The starting design was an antibody Fv set against a helical face of a small bacterial coiled-coil protein. Nothing was measured at the bench: the structures and outcomes described here are all computed predictions.

Target: MADQEQAELRLQLARLRQEHADFDAAIEAMETTGCDRLQIQRMKKKKLLIKDRLQDLEDQVLPDIIA

Starting design: VH: EVQLVESGGGLVQPGGSLRLSCAASGFTASKYFMNWVRQAPGKGLEWVGEIYPDKGELTTHYAESVKGRFTISRDDSKNSLYLQMNSLKTEDTAVYYCARLILVVDPGGKYNIVLDPWGQGTTVTVSS VL: DIVMTQTPLSLSVTPGQPASISCKSSQSLVLFGDDTNLNWVLQKPGQSPQRLIYEVSNRFSGVPDRFSGSGSGTDFTLKISRVEAEDVGVYYCMQGLSNTTFGQGTKLEIK

Predicted starting complex, target first:
């Protein structure tokens, strides 16, 4: 029960970490090429919202006791 | 259970001031984008402003209709946010809601960005 | 800011009949990687607003399957295949990734 719940949390965490990294890279590229400022603002806000969720999930993940 | 409760509404004359409070429970409000949204009688929803932390600093944004007159702040020790309203106009008459903007992941792994929860609202009437 | 324009502003529908609500944004809501951050919110009479649809077409838990969302870019639609009495209220489209903006609202009433 708790082990499956923790595995699902770790999967969500891994997906969000990848999403955050993808947005970070995309924002860097968009700033370099001078893309639309409103679009960059929206990307940055979503990246912050992803970070808020990452921190919330990281607080819920227990250390691996068996390891 | 996550919950937001607004308070501090009332009757005020044009040019007056009023401070609204929003108490959060079930989550730490200081970690999230927190918003004020208002609804004039018989009208639709209008975003008023937001407050959020970015790299340890508080950032606020406001709708053009309230910029310079309204200020959002928070008291982290009370898990609360505030809306200071100055130079009130009759157009500011509305129910004022606080709401949290968050990214939620559903079981299928889809992300969404929602205002959740919403408070029940507090009524501000600006009238002579 | 991104302006959200809804049509119609009011609907009166016979129970069991379909309803359709349009939302147009002043700029594309598409983000990097096919993200389209368009949500629908319902405010039932005497209640606070509540979430309905996220990312154009995805229903929140507990939302009946008679609700469906569609669209892309700047043009979006919310449909109710068979309106029921519990569906009365005001429907808003919204986006939250710049300064948050809402459509004007569409009031749904039963005839």
């Amino acid at each position: 029960m708790a082990d499956q719940e923790q595995a699902e949390l770790r999967l969500q965490l891994a997906r969000l970490r990848q999403e955050h990294a993808d947005f970070d890279a995309a924002i860097e590229a968009m700033e370099t090429t001078g893309c639309d400022r409103l679009q960059i603002q929206r990307m940055k806000k979503k990246k912050l919202l992803i970070k808020d969720r990452l921190q919330d999930l990281e607080d819920q993940v227990l250390p691996d006791i068996i390891a | 259970e996550v919950q937001l409760v607004e308070s501090g509404g009332g009757l005020v004359q044009p040019g007056g001031s009023l401070r609204l409070s929003c108490a959060a429970s079930g989550f730490t409000a200081s970690k999230y984008f927190m918003n004020w949204v208002r609804q004039a009688p018989g009208k639709g929803l209008e975003w008023v402003g937001e407050i959020y932390p970015d790299k340890g600093e508080l950032t606020t944004h406001y709708a053009e209709s309230v910029k310079g007159r309204f200020t959002i702040s928070r008291d982290d020790s009370k898990n609360s946010l505030y809306l200071q309203m100055n130079s009130l106009k009759t157009e500011d008459t509305a129910v004022y809601y606080c709401a949290r903007l968050i990214l939620v992941v559903d079981p299928g792994g889809k992300y969404n960005i929602v205002l959740d929860p919403w408070g029940q609202g507090t009524t501000v009437t600006v009238s002579s | 800011d991104i302006v959200m324009t809804q049509t119609p502003l009011s609907l009166s529908v016979t129970p069991g009949q379909p309803a359709s609500i349009s939302c147009k944004s002043s700029q594309s809501l598409v983000l990097f990687g096919d993200d389209t951050n368009l949500n629908w919110v319902l405010q039932k009479p005497g209640q606070s607003p509540q979430r309905l649809i996220y990312e154009v077409s995805n229903r929140f838990s507990g939302v009946p399957d008679r609700f469906s969302g569609s669209g892309s870019g700047t043009d979006f639609t919310l449909k109710i295949s068979r309106v029921e009495a519990e569906d009365v209220g005001v429907y808003y489209c919204m986006q939250g990734l710049s300064n948050t903006t809402f459509g004007q609202g569409t009031k749904l009433e039963i005839k």

Residues are numbered sequentially along each chain, not by an antibody scheme. VL covered the region around target Arg42 and Met43, while VH gathered hydrophobic side chains around target Leu49. Between these patches, target Lys45 formed a salt bridge with VH Glu50, and target Lys46 another with VL Asp35.

## VL G96A

The first mutant added a methyl group to VL Gly96, whose backbone in CDR-L3 hydrogen-bonded to target Lys45. Computed binding went up, and this became the template, the design on which further edits were made. Alanine kept the bond, while VH Tyr32 gained one to target Asp56. Alanine may have steadied the loop by restricting its backbone.

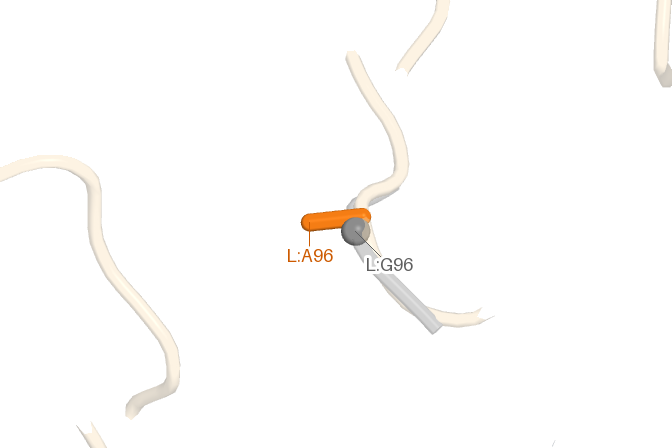
VL G96A, with the old side chain gray and the new one orange; target residues, blue in close-ups, are too distant to appear here. Throughout, dashed lines are the polar contacts of just the one model drawn; only those that persist from model to model count as bonds in the text.

## VH Y32F and VL L31P

VH Tyr32 in CDR-H1 lay against target Asp52 and hydrogen-bonded to Asp56; VL Leu31 in CDR-L1 touched target Arg42, Met43 and Lys46. The mutant came out far behind in the prediction and was dropped. It could not be placed reliably on the target. Proline may have distorted CDR-L1, though the missing tyrosine hydroxyl could also have mattered.

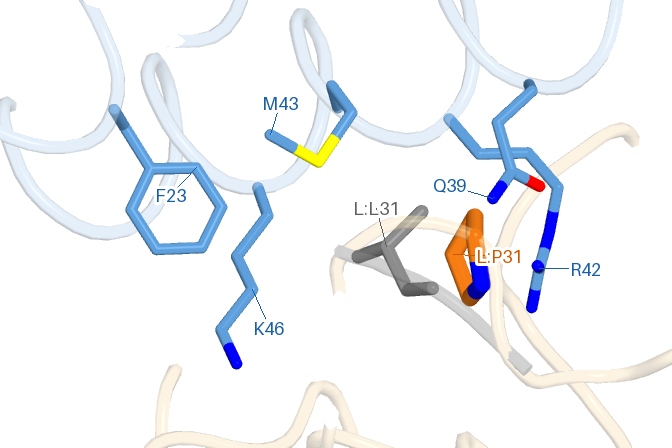
VL L31P overlaid on the template's pose, with target Phe23, Arg42, Met43 and Lys46.

## VH L103Y and VL L31H

Two leucines were exchanged for rings: VH Leu103, which met target Leu49, Ile50 and Arg53 from CDR-H3, and VL Leu31, beside target Met43. The pair was expected to reduce affinity sharply, so the template stood. No convincing complex emerged, perhaps because one or both sites could not accommodate a more rigid, more polar side chain.

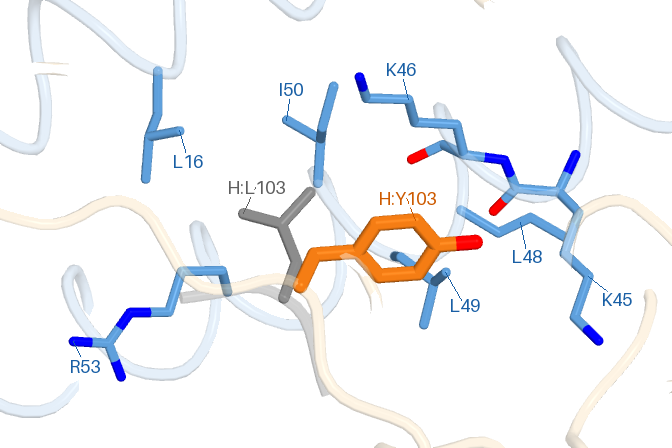
VH L103Y superposed on the template's pose, near target Leu49, Ile50 and Arg53.

## VH E50Q and VL L97W

VH Glu50 in CDR-H2 supplied the salt bridge to target Lys45, and VL Leu97 in CDR-L3 rested on target Arg42 and Lys46. This much poorer predicted binder was set aside. Its placement was uncertain; neutralizing the glutamate and crowding CDR-L3 with an indole were both plausible causes.

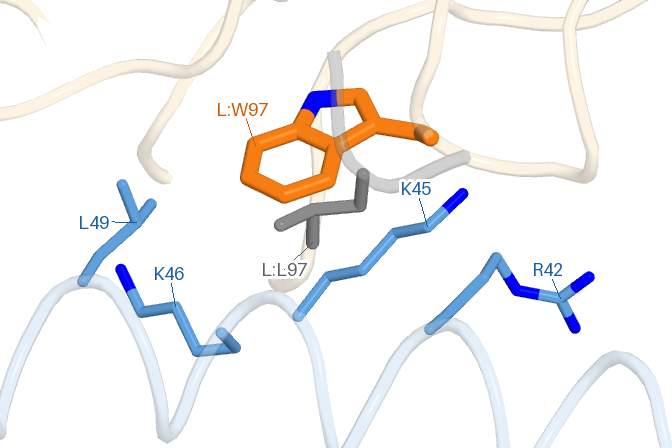
VL L97W with target Arg42, Lys45, Lys46 and Leu49.

## VH I113Y and VL L29W

VH Ile113 in CDR-H3 contacted target Lys46 and Leu49, while VL Leu29 in CDR-L1 made a backbone hydrogen bond to target Arg42. Together the edits were predicted to be severely damaging, and neither was kept. The model found no dependable arrangement, so crowding by the aromatic rings remained a conjecture.

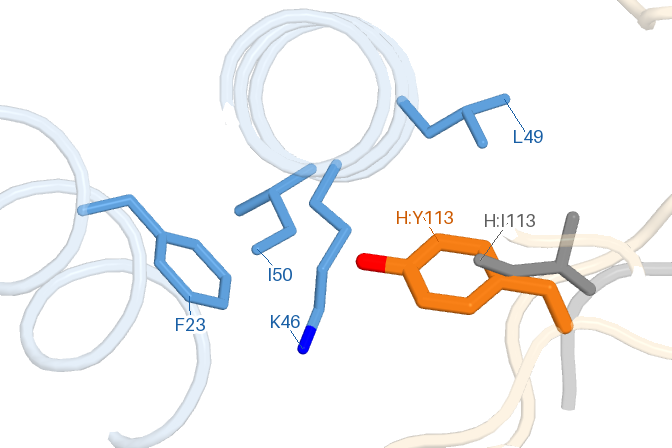
VH I113Y with target Phe23, Lys46, Leu49 and Ile50.

## VL F32L and VL N37D

Both edits fell in CDR-L1, where VL Phe32 leaned on target Ala26 and Met43, and VL Asn37 only grazed target Arg42. The mutant came out ahead in the prediction and became the template. VL Leu32 retained the old contacts and added target Asp22 and Phe23, while VL Asp37 formed a salt bridge with target Lys46. Leucine may have fitted the helical surface more closely, and aspartate complemented the lysine's charge, but their contributions could not be separated.

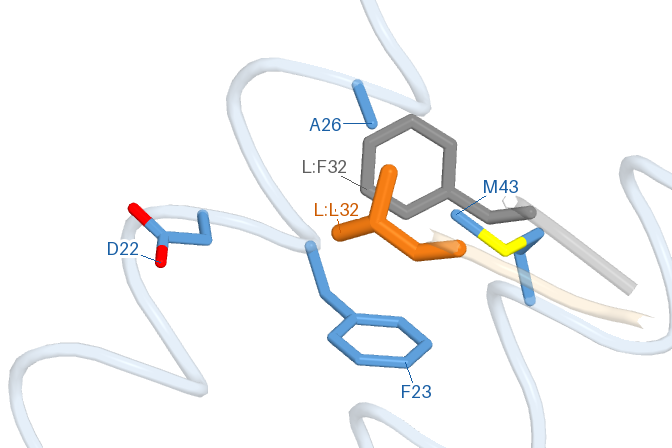
VL F32L with target Asp22, Phe23, Ala26 and Met43.

## VH Y111T and VL L97I

VH Tyr111 in CDR-H3 lay across target Leu16 and Glu19, and VL Leu97 now touched target Arg42, Lys45 and Lys46. The combination was expected to enhance affinity, and both edits entered the template. VH Thr111 traded the ring's packing for a hydrogen bond to target Lys46, while VL Ile97 touched only Arg42. VH Leu103 also reached target Lys46, and the VH Pro107 backbone bonded to target Arg15. A resettled CDR-H3 may have outweighed the losses, which included the salt bridge from VH Lys31 to target Asp59.

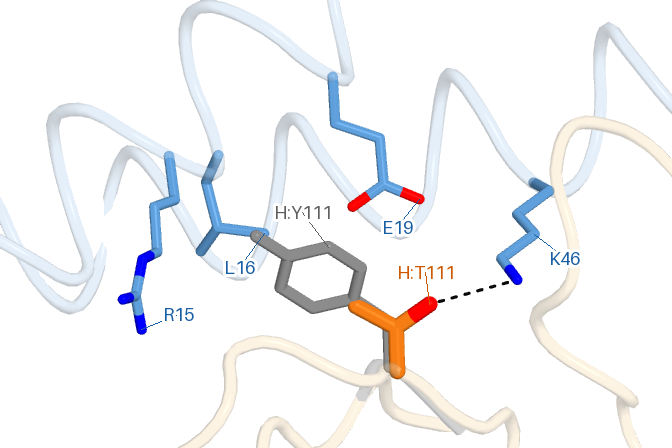
VH Y111T with target Arg15, Leu16, Glu19 and Lys46.

## VH F33Y and VH G109S

VH Phe33 in CDR-H1 sat against target Lys45, Leu48 and Leu49; VH Gly109 in CDR-H3 just brushed target Arg15 and Glu19. Computed binding went down steeply, leaving the template in place. Tyrosine kept the same partners, but VH Tyr32 lost its packing against target Asp52 and Asp56, and VH Tyr52 left target Leu48. A hydroxyl in a nonpolar patch or reduced loop flexibility might have been responsible.

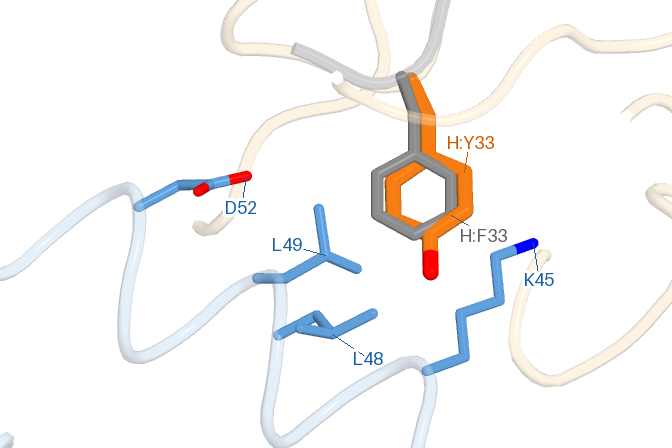
VH F33Y with target Lys45, Leu48, Leu49 and Asp52.

## VH Y32F and VH I113Y

This mutant removed the hydroxyl from VH Tyr32, beside target Asp52 and Asp56, and enlarged VH Ile113, beside target Lys46 and Leu49. It was a far poorer predicted binder and was discarded. No trustworthy binding mode was found. Both edits had appeared in earlier losing pairs, but neither had been tested alone.

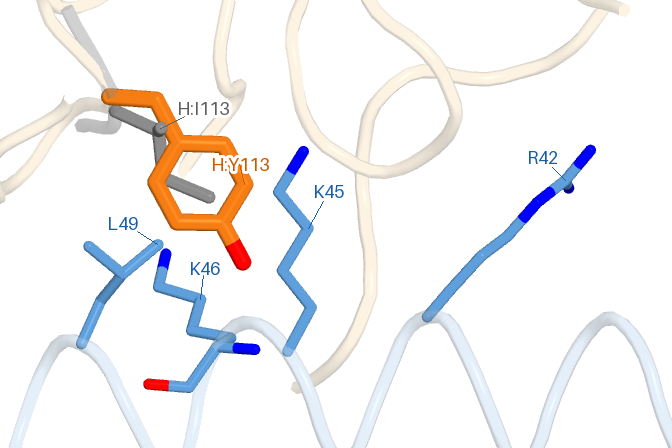
VH I113Y with target Arg42, Lys45, Lys46 and Leu49.

## VL I97Y

A single edit replaced VL Ile97, which rested on target Arg42. It was predicted to be highly damaging, and isoleucine stayed. Tyrosine actually touched more of the target, adding Lys46 and Leu49, but VH Leu103 lost target Lys46 and VH Tyr32 lost target Asp56. The large ring probably disturbed the seating of VH, a reminder that extra local contact need not improve the whole interface.

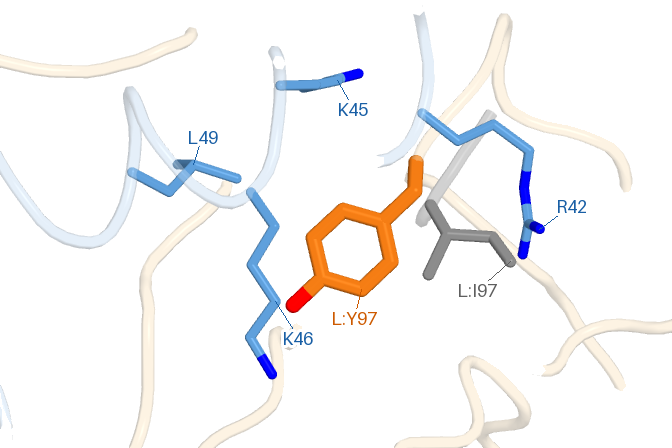
VL I97Y with target Arg42, Lys45, Lys46 and Leu49.

## VL D37Y and VL I97W

Aromatics replaced VL Asp37, the salt-bridge partner of target Lys46, and VL Ile97, next to target Arg42. The mutant fell far behind in the prediction and was not retained. Its position on the target was unresolved. Losing the charge may have hurt, and the result agreed with the other large rings tried at VL 97.

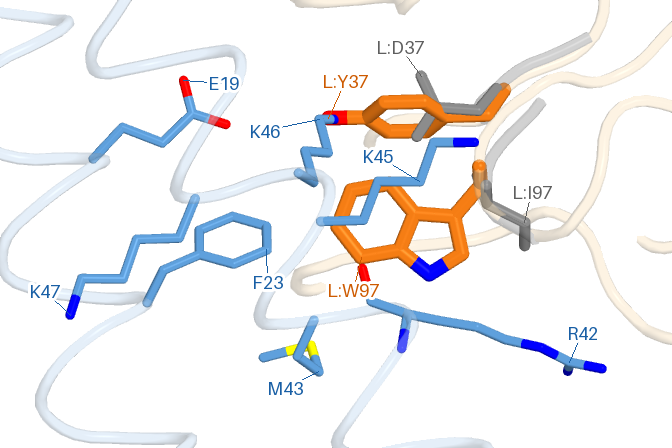
VL I97W and D37Y overlaid on the template's pose, with target Arg42, Met43, Lys45 and Lys46.

## VH Y32R

VH Tyr32 lay along target Asp52 and Asp56, hydrogen-bonding to the latter. Arginine was predicted to be tolerated, with no clear gain, so the template kept tyrosine. The new side chain formed a salt bridge with target Asp56, apparently a fair exchange for the ring's contacts on this acidic stretch.

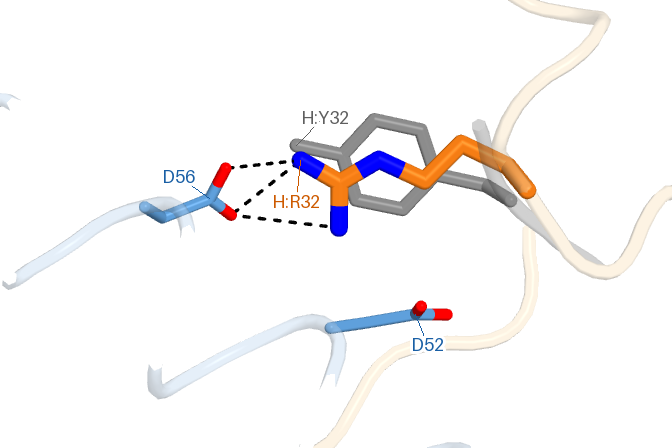
VH Y32R with target Asp52 and Asp56.

## VH T111I and VH I113T

Two CDR-H3 residues swapped identities: VH Thr111, hydrogen-bonded to target Lys46, and VH Ile113, nestled against target Lys46 and Leu49. The swap was expected to reduce affinity greatly and was not adopted. VH Ile111 touched target Glu19, Lys46 and Ile50 but lacked the hydrogen bond, and VH Thr113 kept only Leu49. The template's arrangement probably better suited the lysine's charged tip and nonpolar stem.

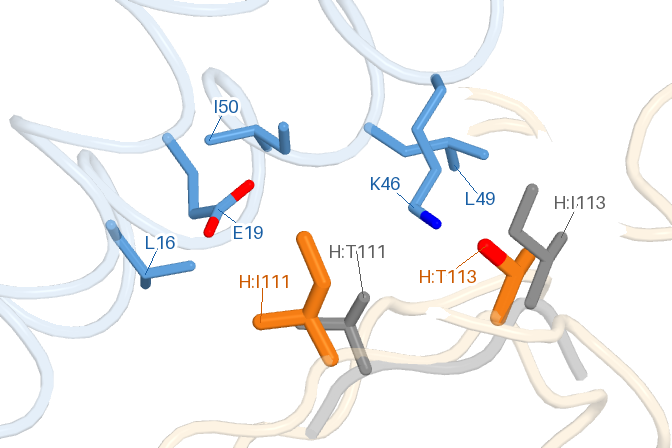
VH T111I and I113T with target Glu19, Lys46, Leu49 and Ile50.

## VH A29L and VH Y32R

In CDR-H1, VH Ala29 had no consistent target contact, whereas VH Tyr32 met target Asp52 and Asp56. Computed binding was essentially unchanged, and the template stood. Arginine again paired with target Asp56, while leucine found no lasting partner, which likely explained why it added nothing.

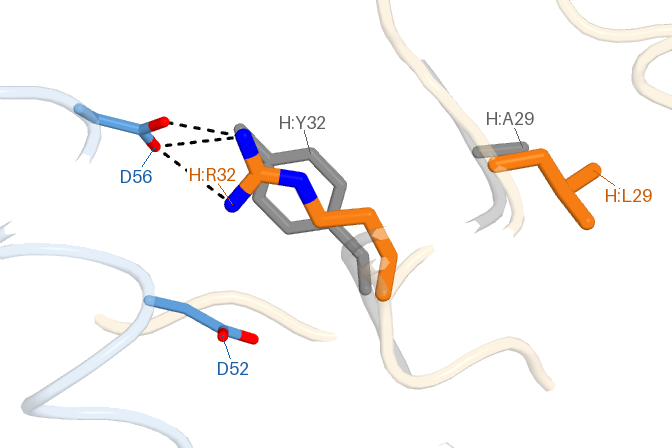
VH Y32R and A29L with target Asp52 and Asp56.

## VH F33V and VH D106S

These edits shortened VH Phe33, which covered target Lys45, Leu48 and Leu49, and VH Asp106 in CDR-H3, which skimmed target Gln12. The mutant came out about level in the prediction and did not replace the template. Valine scarcely reached target Leu48, and VH Tyr32 lost target Asp56, but VH Tyr52 gained contact with target Lys45, perhaps compensating.

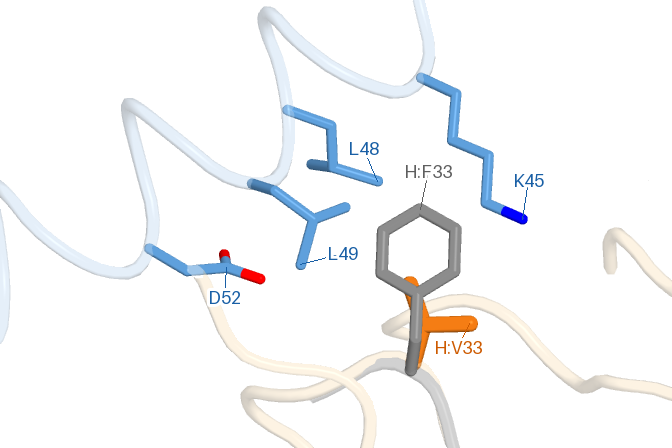
VH F33V with target Lys45, Leu48, Leu49 and Asp52.

## The resulting design

The best design carried VH Y111T with VL F32L, N37D, G96A and L97I. It was a far better predicted binder than the start, with a confidently modelled interface.

Final design: VH: EVQLVESGGGLVQPGGSLRLSCAASGFTASKYFMNWVRQAPGKGLEWVGEIYPDKGELTTHYAESVKGRFTISRDDSKNSLYLQMNSLKTEDTAVYYCARLILVVDPGGKTNIVLDPWGQGTTVTVSS VL: DIVMTQTPLSLSVTPGQPASISCKSSQSLVLLGDDTDLNWVLQKPGQSPQRLIYEVSNRFSGVPDRFSGSGSGTDFTLKISRVEAEDVGVYYCMQAISNTTFGQGTKLEIK

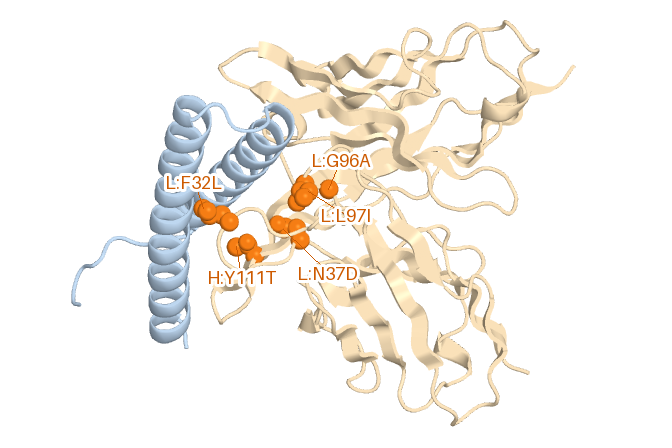
The final complex, with the target pale blue, the binder pale orange and the side chains changed from the start as orange spheres.

The predictions favored a binder organized around target Lys45 and Lys46. Lys45 took an acid at VH 50 and backbone hydrogen bonds from VL Ala96 and Ser98. Lys46 took an acid at VL 37 and a small hydrogen-bonding side chain at VH 111. Around them, aliphatic side chains were preferred: VL Leu31 and Leu32 over target Phe23 and Met43, VL Ile97 on target Arg42, and VH Leu103 and Ile113 on target Leu49. CDR-H1 allowed more latitude, accepting tyrosine or arginine at VH 32 and phenylalanine or valine at VH 33.

The clearest thing to avoid was a large aromatic at VL 97. The predictions also argued against removing the lysines' acidic partners, putting rings at VL 31, VH 103 or VH 113, and placing tyrosine at VH 33, although those warnings rested on paired edits.